# Side-chain replacements in a minibinder against a hemerythrin-like domain-containing protein

A tryptophan, set beside a phenylalanine and shortly after three consecutive prolines, marked the site examined on the target, a hemerythrin-like domain-containing protein. All structures and outcomes were computed, and none was measured in a laboratory.

Target sequence: MTDSNHKPLDFTAMYASHDAFRRDLERLAAAVAEDRAASPAVRAGWENFQRQLHIHHTAEDSDLWPQVRERVAGRPRDLVLLDEMEAEHSRIDPLLRAVDVALADRAPELPDLVRALAATLDDHLKHEEDSALPLMQDVLTAADWARFTGRMREVQGVRGAALFVPWVVDGAPPADRAAFLGALPPPVRVLNRLFWEPGYRRRGLWARG

Starting minibinder, 66 residues: EFLAFVNFDELSEEERAAFKALLRRLKLYLKNGGNGPDSDDVAWVVLAAAESFKEFLAELAEDDEE

A model of the two together, with the target as the first chain:
């Protein structure tokens, strides 16, 4: 009997988060190029970016990669890949701090630091998408995945979800927005539509003013 | 004023049903002193609704103050 009901893990939120990180760094780069780096809206956008990335990477390091390590014990190439994921996170952290300081100080090296952060993060996200996500699809169970996504929900909390959901779809292509929102439980979609997105828009992150 | 922020005509039938069910569960949650059922998913959604409504009311109070 073929198990025709086996479903792959749903990485929709992972890809949507990655694209939102890319969009925010594009917004930061544009703000720097347009000499808007000192604006309160850009500061607010950058602070949200840092928060979301910190939550994302911390949850991966604490609650995702350890589960994958258990599943790939005795598979040296896969263990090396997980070491690379954690090492790449460690290389991003000092770039984040350097950009944060340079943004606050309006330092002349800010454009170079933003470019370095954007390139380093994009390379990491591509490596994760191309290598780590397929490995996770191969070795994690649905229960393993649910533990990680449940942990993400716990860390965000209800207030965090109200920031995350509108942020992750802000500026997304319509098909990607529909796919992300369609994966949410209907009551959460309603909360987002009626409350979270309007509140998010009022914050004016990245606004050119 | 509450209805000025809510566009029910743009909600699908599924979304309207989900909103009604959520309001019933929120009402029960509040009636029980803020203690919900034992399901983690149901409790999370009810807490999210309660928080969203509190933020909405806080915004209305700020608007009244100018």
């Amino acid at each position: 009997m073929t198990d025709s009901n086996h479903k792959p893990l749903d990485f929709t939120a992972m890809y949507a988060s990655h694209d939102a990180f890319r969009r925010d760094l594009e917004r930061l780069a544009a703000a720097v190029a347009e000499d808007r780096a000192a604006s309160p809206a850009v500061r607010a956008g950058w602070e949200n970016f840092q928060r979301q990335l910190h939550i994302h990477h911390t949850a991966e390091d604490s609650d995702l990669w350890p589960q994958v390590r258990e599943r790939v014990a005795g598979r040296p190439r896969d263990l090396v890949l997980l070491d690379e994921m954690e090492a790449e996170h460690s290389r991003i952290d000092p770039l984040l701090r350097a950009v944060d300081v340079a943004l606050a100080d309006r330092a002349p090296e800010l454009p170079d630091l933003v470019r370095a952060l954007a390139a380093t993060l994009d390379d990491h996200l591509k490596h994760e998408e191309d290598s780590a996500l397929p490995l996770m699809q191969d070795v994690l169970t649905a229960a393993d995945w649910a533990r990680f996504t449940g942990r993400m929900r716990e860390v965000q909390g209800v207030r965090g979800a109200a920031l995350f959901v509108p942020w992750v779809v802000d500026g997304a292509p319509p098909a990607d927005r529909a796919a992300f929102l369609g994966a949410l439980p209907p009551p959460v979609r309603v909360l987002n539509r009626l409350f979270w997105e309007p509140g998010y828009r009022r914050r004016g992150l990245w606004a050119r003013g | 004023e509450f209805l000025a922020f809510v566009n029910f005509d743009e909600l699908s039938e599924e979304e309207r049903a989900a909103f009604k069910a959520l309001l019933r569960r929120l009402k029960l949650y509040l009636k029980n002193g803020g203690n919900g059922p034992d399901s983690d998913d149901v409790a999370w959604v009810v807490l999210a609704a309660a928080e969203s409504f509190k933020e909405f009311l806080a915004e209305l109070a700020e608007d009244d103050e100018e």

## 1. Ala21Glu, Glu51Trp and Ser52Thr

Ala21Glu lay in the binder's first helix, and Glu51Trp and Ser52Thr in its second. The starting design could not be placed reliably on the target, so the old contacts were unknown. The replacements helped predicted binding, and this variant became the current lead.

Trp51 rested against target Val158, Arg159 and Ala162. Thr52 met target Leu191 and Phe195 and hydrogen-bonded to Trp196, while Glu21 found no consistent partner. The indole ring and threonine's methyl group probably supplied nonpolar surface to anchor the second helix, although no replacement was tested alone.

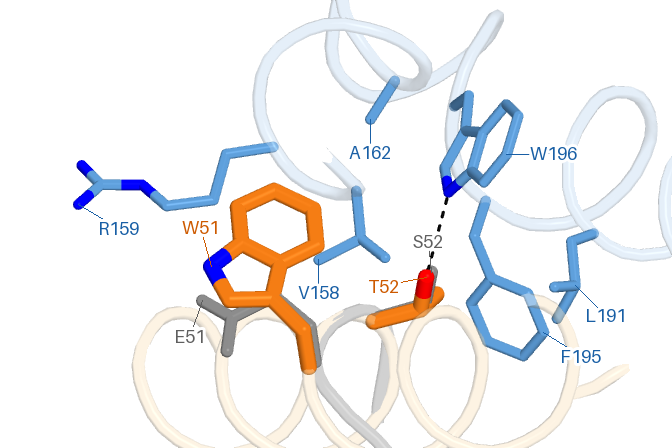
Glu51Trp and Ser52Thr near target Val158, Arg159, Ala162, Leu191, Phe195 and Trp196, with old side chains gray, new ones orange and target residues blue. Here and below, any dashes link polar atoms that lie close in one sampled model; the text counts only contacts that most of the models share.

## 2. Ala18Asp and Arg25Val

In the first helix, Ala18 had touched target Pro186 and Pro187, whereas Arg25 had no lasting contact. This variant showed a gain in predicted affinity and was carried forward.

Asp18 lay against target Pro186, Arg189 and Val190, forming a salt bridge with the arginine, and Val25 grazed Pro187. Binder Glu15 lost its own bridge to Arg189 but met target Arg193, and binder Phe19 reached target Leu194. The new charge pair and the removal of an arginine near a positively charged target helix may both have contributed.

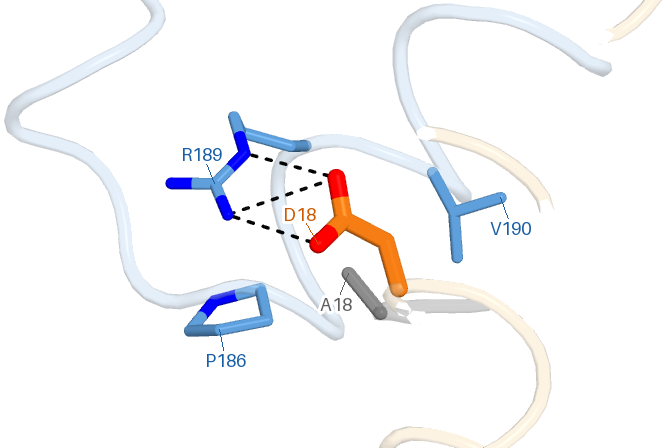
Ala18Asp near target Pro186, Arg189 and Val190, with the old binder superimposed on the new pose.

## 3. Leu22Val and Ala58Arg

Leu22, in the first helix, had contacted target Pro187, Val190 and Leu191, while Ala58, in the second, had no regular partner. The modelled strength of binding grew, making this variant the current lead.

The binder shifted, bringing Val22 against target Leu191 and Phe195. Binder Asp18 moved from target Pro186 to Leu194 and Phe195, and binder Glu21 also reached Leu194. Because Arg58 did not engage the target, a plausible explanation was that the shorter valine let the first helix settle into a better position.

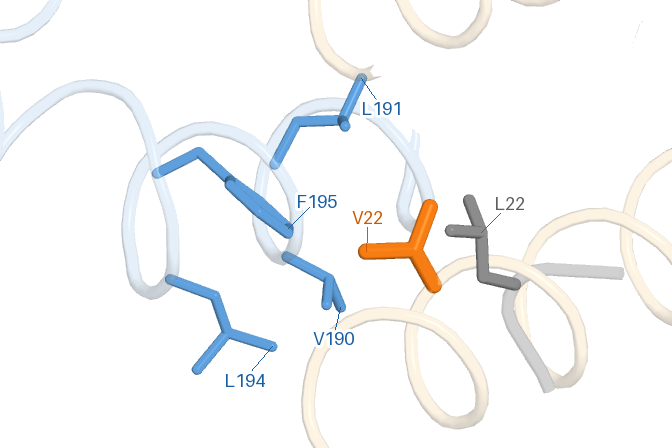
Leu22Val near target Val190, Leu191, Leu194 and Phe195, with the old binder superimposed on the new pose.

## 4. Val45Ala and Leu47Pro

In the second helix, Val45 had covered target Pro185, Pro187 and Val188, and Leu47 had brushed Val158. The replacements lowered predicted affinity and were discarded.

Ala45 retained only Pro187, while Pro47 still skimmed Val158. Alanine probably left the nonpolar patch underfilled, and proline, which lacks a backbone amide hydrogen, may have weakened the helix.

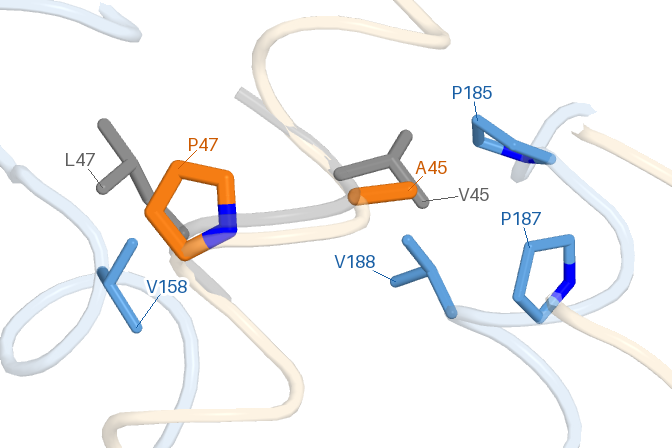
Val45Ala and Leu47Pro near target Val158, Pro185, Pro187 and Val188.

## 5. Glu21Asp and Leu26Phe

Glu21 and Leu26, both in the first helix, had rested on target Leu194 and Pro187, respectively. The prediction for binding was strongly unfavorable, and the current lead stood.

Asp21 formed a salt bridge with target Arg193, but Phe26 held no stable contact. Binder Asp18 and Val22 both lost target Phe195, and binder Val45 lost target Val188. The added charge pair apparently could not offset the disturbed packing.

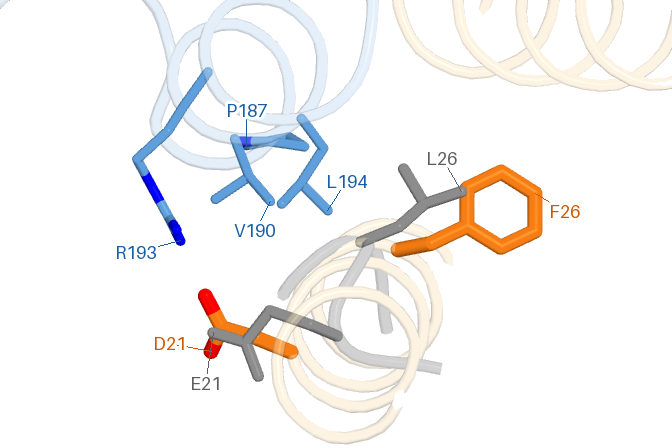
Glu21Asp and Leu26Phe near target Pro187, Val190, Arg193 and Leu194.

## 6. Asp18Val, Leu26Arg and Glu59Lys

In the first helix, Asp18 had touched target Leu194 and Phe195, and Leu26 had touched Pro187. Glu59, in the second, had formed a salt bridge with target Arg202. The computed effect on binding was sharply negative, and none of the replacements was kept.

No reliable complex emerged. Arg26 may have brought charge onto a nonpolar proline surface, and Lys59 may have repelled Arg202, but the three effects could not be separated.

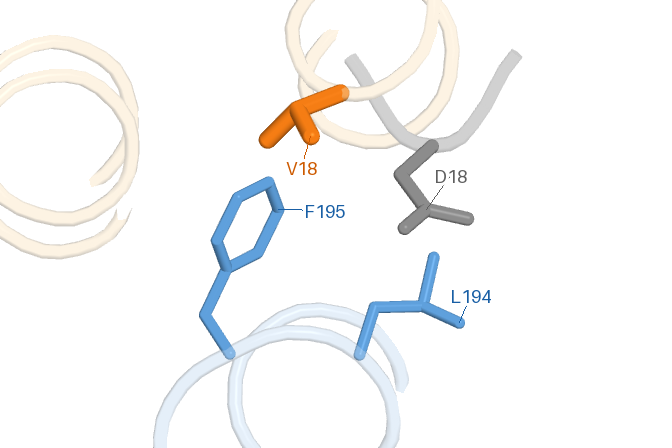
Asp18Val near target Leu194 and Phe195, with the variant superimposed on the earlier pose.

## 7. Tyr29Met and Ala49Gly

Tyr29, in the first helix, had spanned target Pro185, Pro186 and Pro187, and Ala49, in the second, had met Leu191. The replacements greatly hurt predicted binding and were dropped.

The binder's placement became uncertain. Aromatic rings stack well against prolines, an interaction that flexible methionine probably could not reproduce. Glycine also removed a methyl group and may have loosened the second helix.

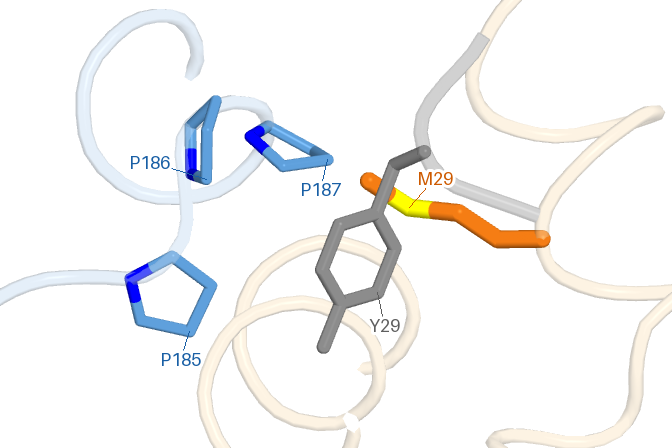
Tyr29Met near target Pro185, Pro186 and Pro187, with the variant superimposed on the earlier pose.

## 8. Asp18Lys and Phe56Met

Asp18, in the first helix, had lain against target Leu194 and Phe195, and Phe56, in the second, against Phe195. This variant showed essentially no change in predicted affinity, so the current lead was retained.

Lys18 and Met56 kept the same partners. Tolerance of the charge reversal suggested that, in this pose, position 18 contributed through packing more than charge. Methionine seemed an adequate nonpolar substitute at position 56.

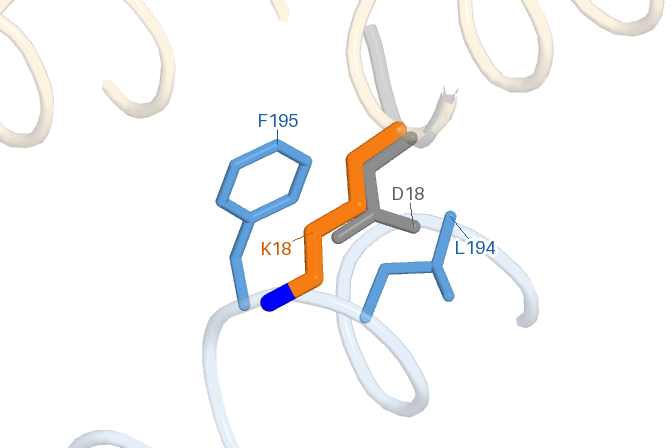
Asp18Lys near target Leu194 and Phe195.

## 9. Phe19Leu and Asp41Asn

Phe19, in the first helix, had only grazed target Phe195, while Asp41, in the second, had formed a salt bridge with Arg153. The expected strength of binding shrank, and the variant was set aside.

Leu19 settled against Phe195, and Asn41 hydrogen-bonded to Arg153. Giving up a charge pair without adding nonpolar surface may have been costly, though the loss of the ring at position 19 could also have mattered.

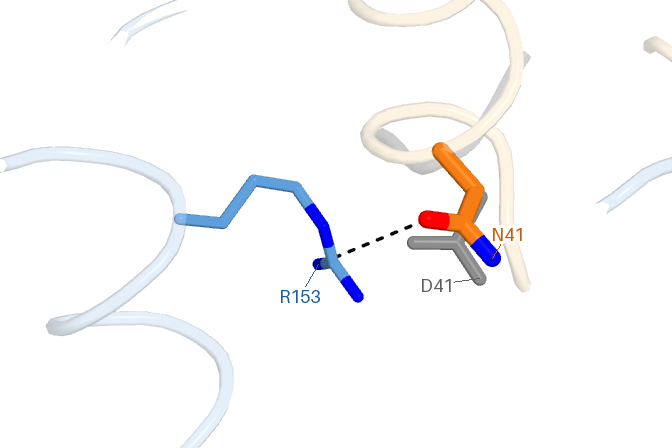
Asp41Asn near target Arg153.

## 10. Val22Met and Trp44Glu

Val22, in the first helix, had contacted target Leu191 and Phe195. Trp44, in the second, had covered target Arg153, Val158, Ala161 and Val188. The replacements lowered modelled affinity steeply and were not adopted.

The variant had no dependable binding position. Glutamate probably suited the largely nonpolar surface beneath the tryptophan poorly, and the longer methionine may have crowded the space that valine had occupied.

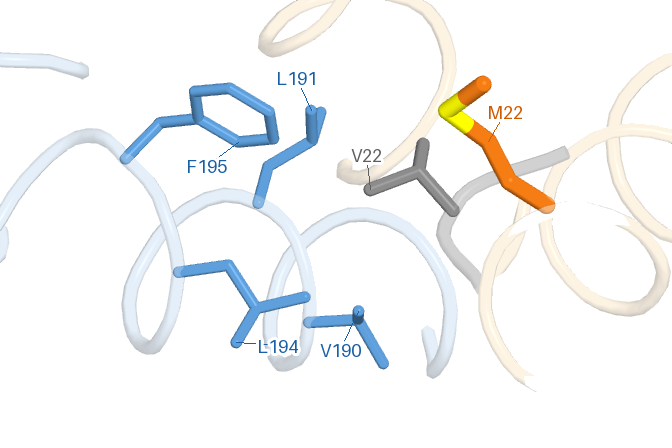
Val22Met near target Val190, Leu191, Leu194 and Phe195, with the variant superimposed on the earlier pose.

## 11. Tyr29Val and Leu47Phe

The first helix's Tyr29 had lain across the three target prolines, and the second helix's Leu47 had lightly touched target Val158. The computed verdict on binding was highly unfavorable, leaving the current lead in place.

New contacts could not be assigned with confidence. As in variant 7, a large loss accompanied removal of Tyr29, suggesting that its ring mattered, although a second replacement was present each time.

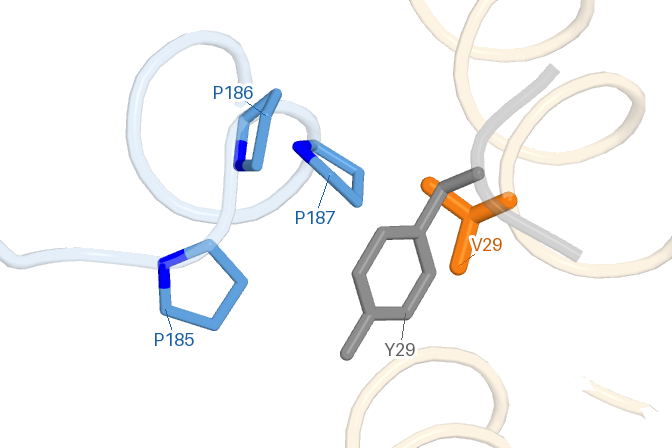
Tyr29Val near target Pro185, Pro186 and Pro187.

## 12. Val25Ile, Leu26Phe and Val45Tyr

Val25 and Leu26 in the first helix and Val45 in the second had converged on target Pro187. Val25 had also met target Pro186 and Val190, and Val45 had met Pro185 and Val188. The effect on predicted binding was strongly negative, and the variant was rejected.

The binder could no longer be positioned reliably. All three side chains were larger than before and probably overfilled the space around the rigid prolines.

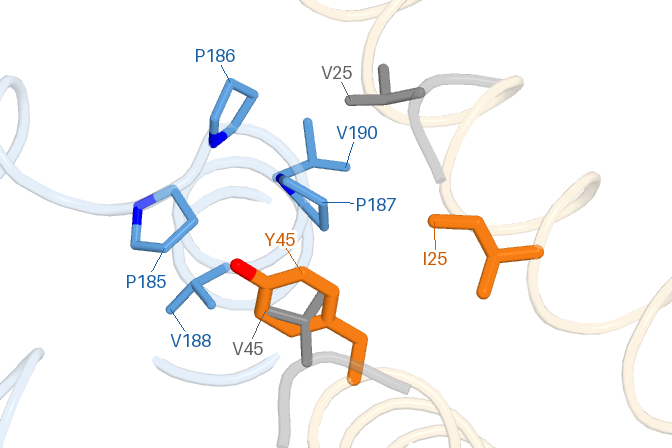
Val45Tyr and Val25Ile near target Pro185, Pro186, Pro187, Val188 and Val190.

## 13. Asp41Leu and Leu47Glu

In the second helix, Asp41 had formed a salt bridge with target Arg153, and Leu47 had made marginal contact with Val158. The replacements helped predicted binding, and this variant became the current lead.

Leu41 lay against target Arg153 and Pro185, and Glu47 engaged Val158 more fully. Binder Trp44 gained target Gly157 and lost Val188. Leucine's packing against the proline and the arginine may have more than repaid the lost salt bridge, which the polar asparagine of variant 9 was less equipped to do. Glutamate may also have suited the edge of the interface.

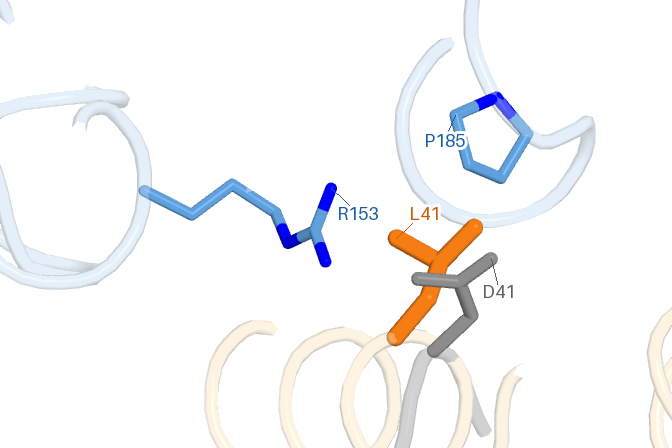
Asp41Leu near target Arg153 and Pro185.

## 14. Phe19Tyr and Val22Leu

In the first helix, Phe19 had rested on target Phe195, and Val22 on Leu191 and Phe195. This variant showed a large loss in predicted affinity and was not carried forward.

The binder shifted, with Tyr19 moving to target Val190 and Leu22 to Pro187, Val190 and Leu191. Both left Phe195, as did binder Asp18. Leu22 thus resumed the contacts it had before variant 3, supporting the inference that side-chain size here governed the seating of the first helix.

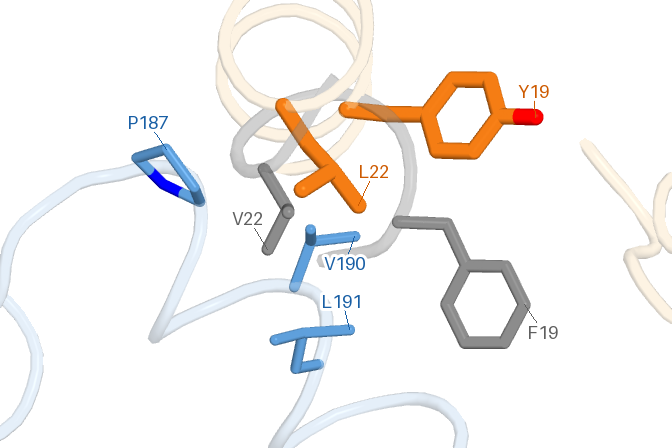
Val22Leu and Phe19Tyr near target Pro187, Val190 and Leu191, with the old binder superimposed on the new pose.

## 15. Gly34Ala and Ala50Val

Neither Gly34, in the binder's loop, nor Ala50, in its second helix, had touched the target consistently. The modelled strength of binding stayed about the same, and the current lead was kept.

Ala34 and Val50 likewise found no regular partners, which probably explained why the added bulk was tolerated.

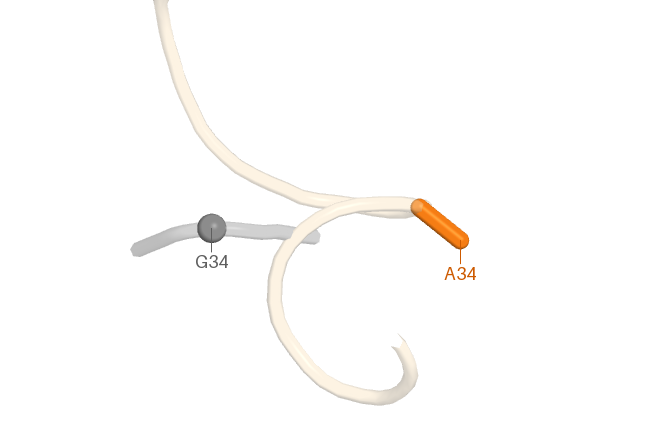
Gly34Ala, with the old binder superimposed on the new pose and no target residue near enough to draw.

## 16. Lys20Leu and Trp44Phe

Lys20, in the first helix, had lacked a stable contact, while Trp44, in the second, had covered target Arg153, Gly157, Val158 and Ala161. The replacements left predicted affinity roughly unchanged and were not retained.

Phe44 reached the same residues, and Leu20 remained unengaged. A smaller aromatic ring therefore appeared sufficient for this patch.

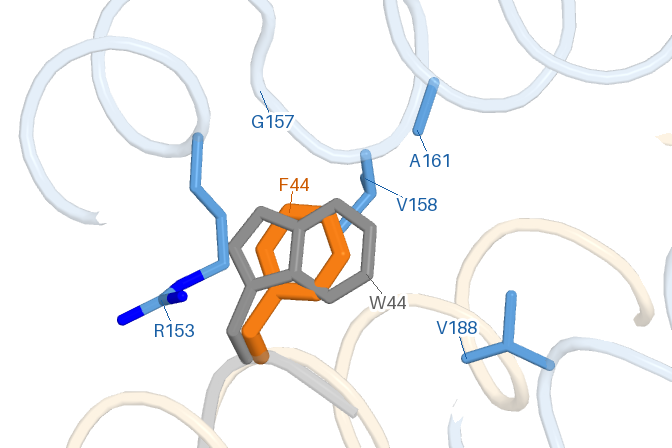
Trp44Phe near target Arg153, Gly157, Val158, Ala161 and Val188.

## The resulting design

Variant 13 was the best overall, with a confidently modelled interface and far better predicted binding than the start. It carried Ala18Asp, Ala21Glu, Leu22Val, Arg25Val, Asp41Leu, Leu47Glu, Glu51Trp, Ser52Thr and Ala58Arg.

Final sequence: EFLAFVNFDELSEEERADFKEVLRVLKLYLKNGGNGPDSDLVAWVVEAAAWTFKEFLRELAEDDEE

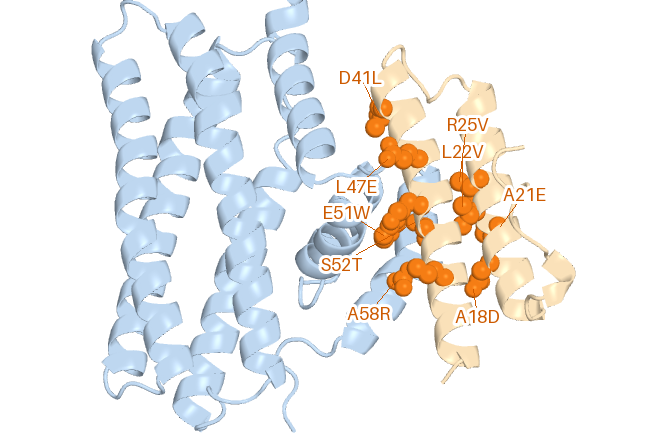
The whole final complex, with the target pale blue, the binder pale orange and side chains that differ from the start as orange spheres.

## What the target wanted from a binder

The predictions favored two helices presenting a mostly nonpolar face to three target patches. At target Pro185 to Val188, they favored an aromatic ring at binder position 29 and modest aliphatic side chains at 25, 26 and 45. Across target Arg153 to Ala162, they favored binder Leu41, Trp51 and an aromatic residue at 44, with Glu47 alongside. Around target Leu191, Phe195 and Trp196, they favored the binder's compact Val22 and Ala49 and its hydrogen-bonding Thr52, flanked by Phe19, Phe53 and phenylalanine or methionine at 56. Binder position 18 accepted either charge.

Since replacements were always tested in groups, individual preferences remained inferences. On that basis, the predictions argued against adding bulk around the target prolines, lengthening binder residue 22, shrinking 45, removing the ring at 29, placing charge at 26 or 44, and putting proline or glycine into the second helix.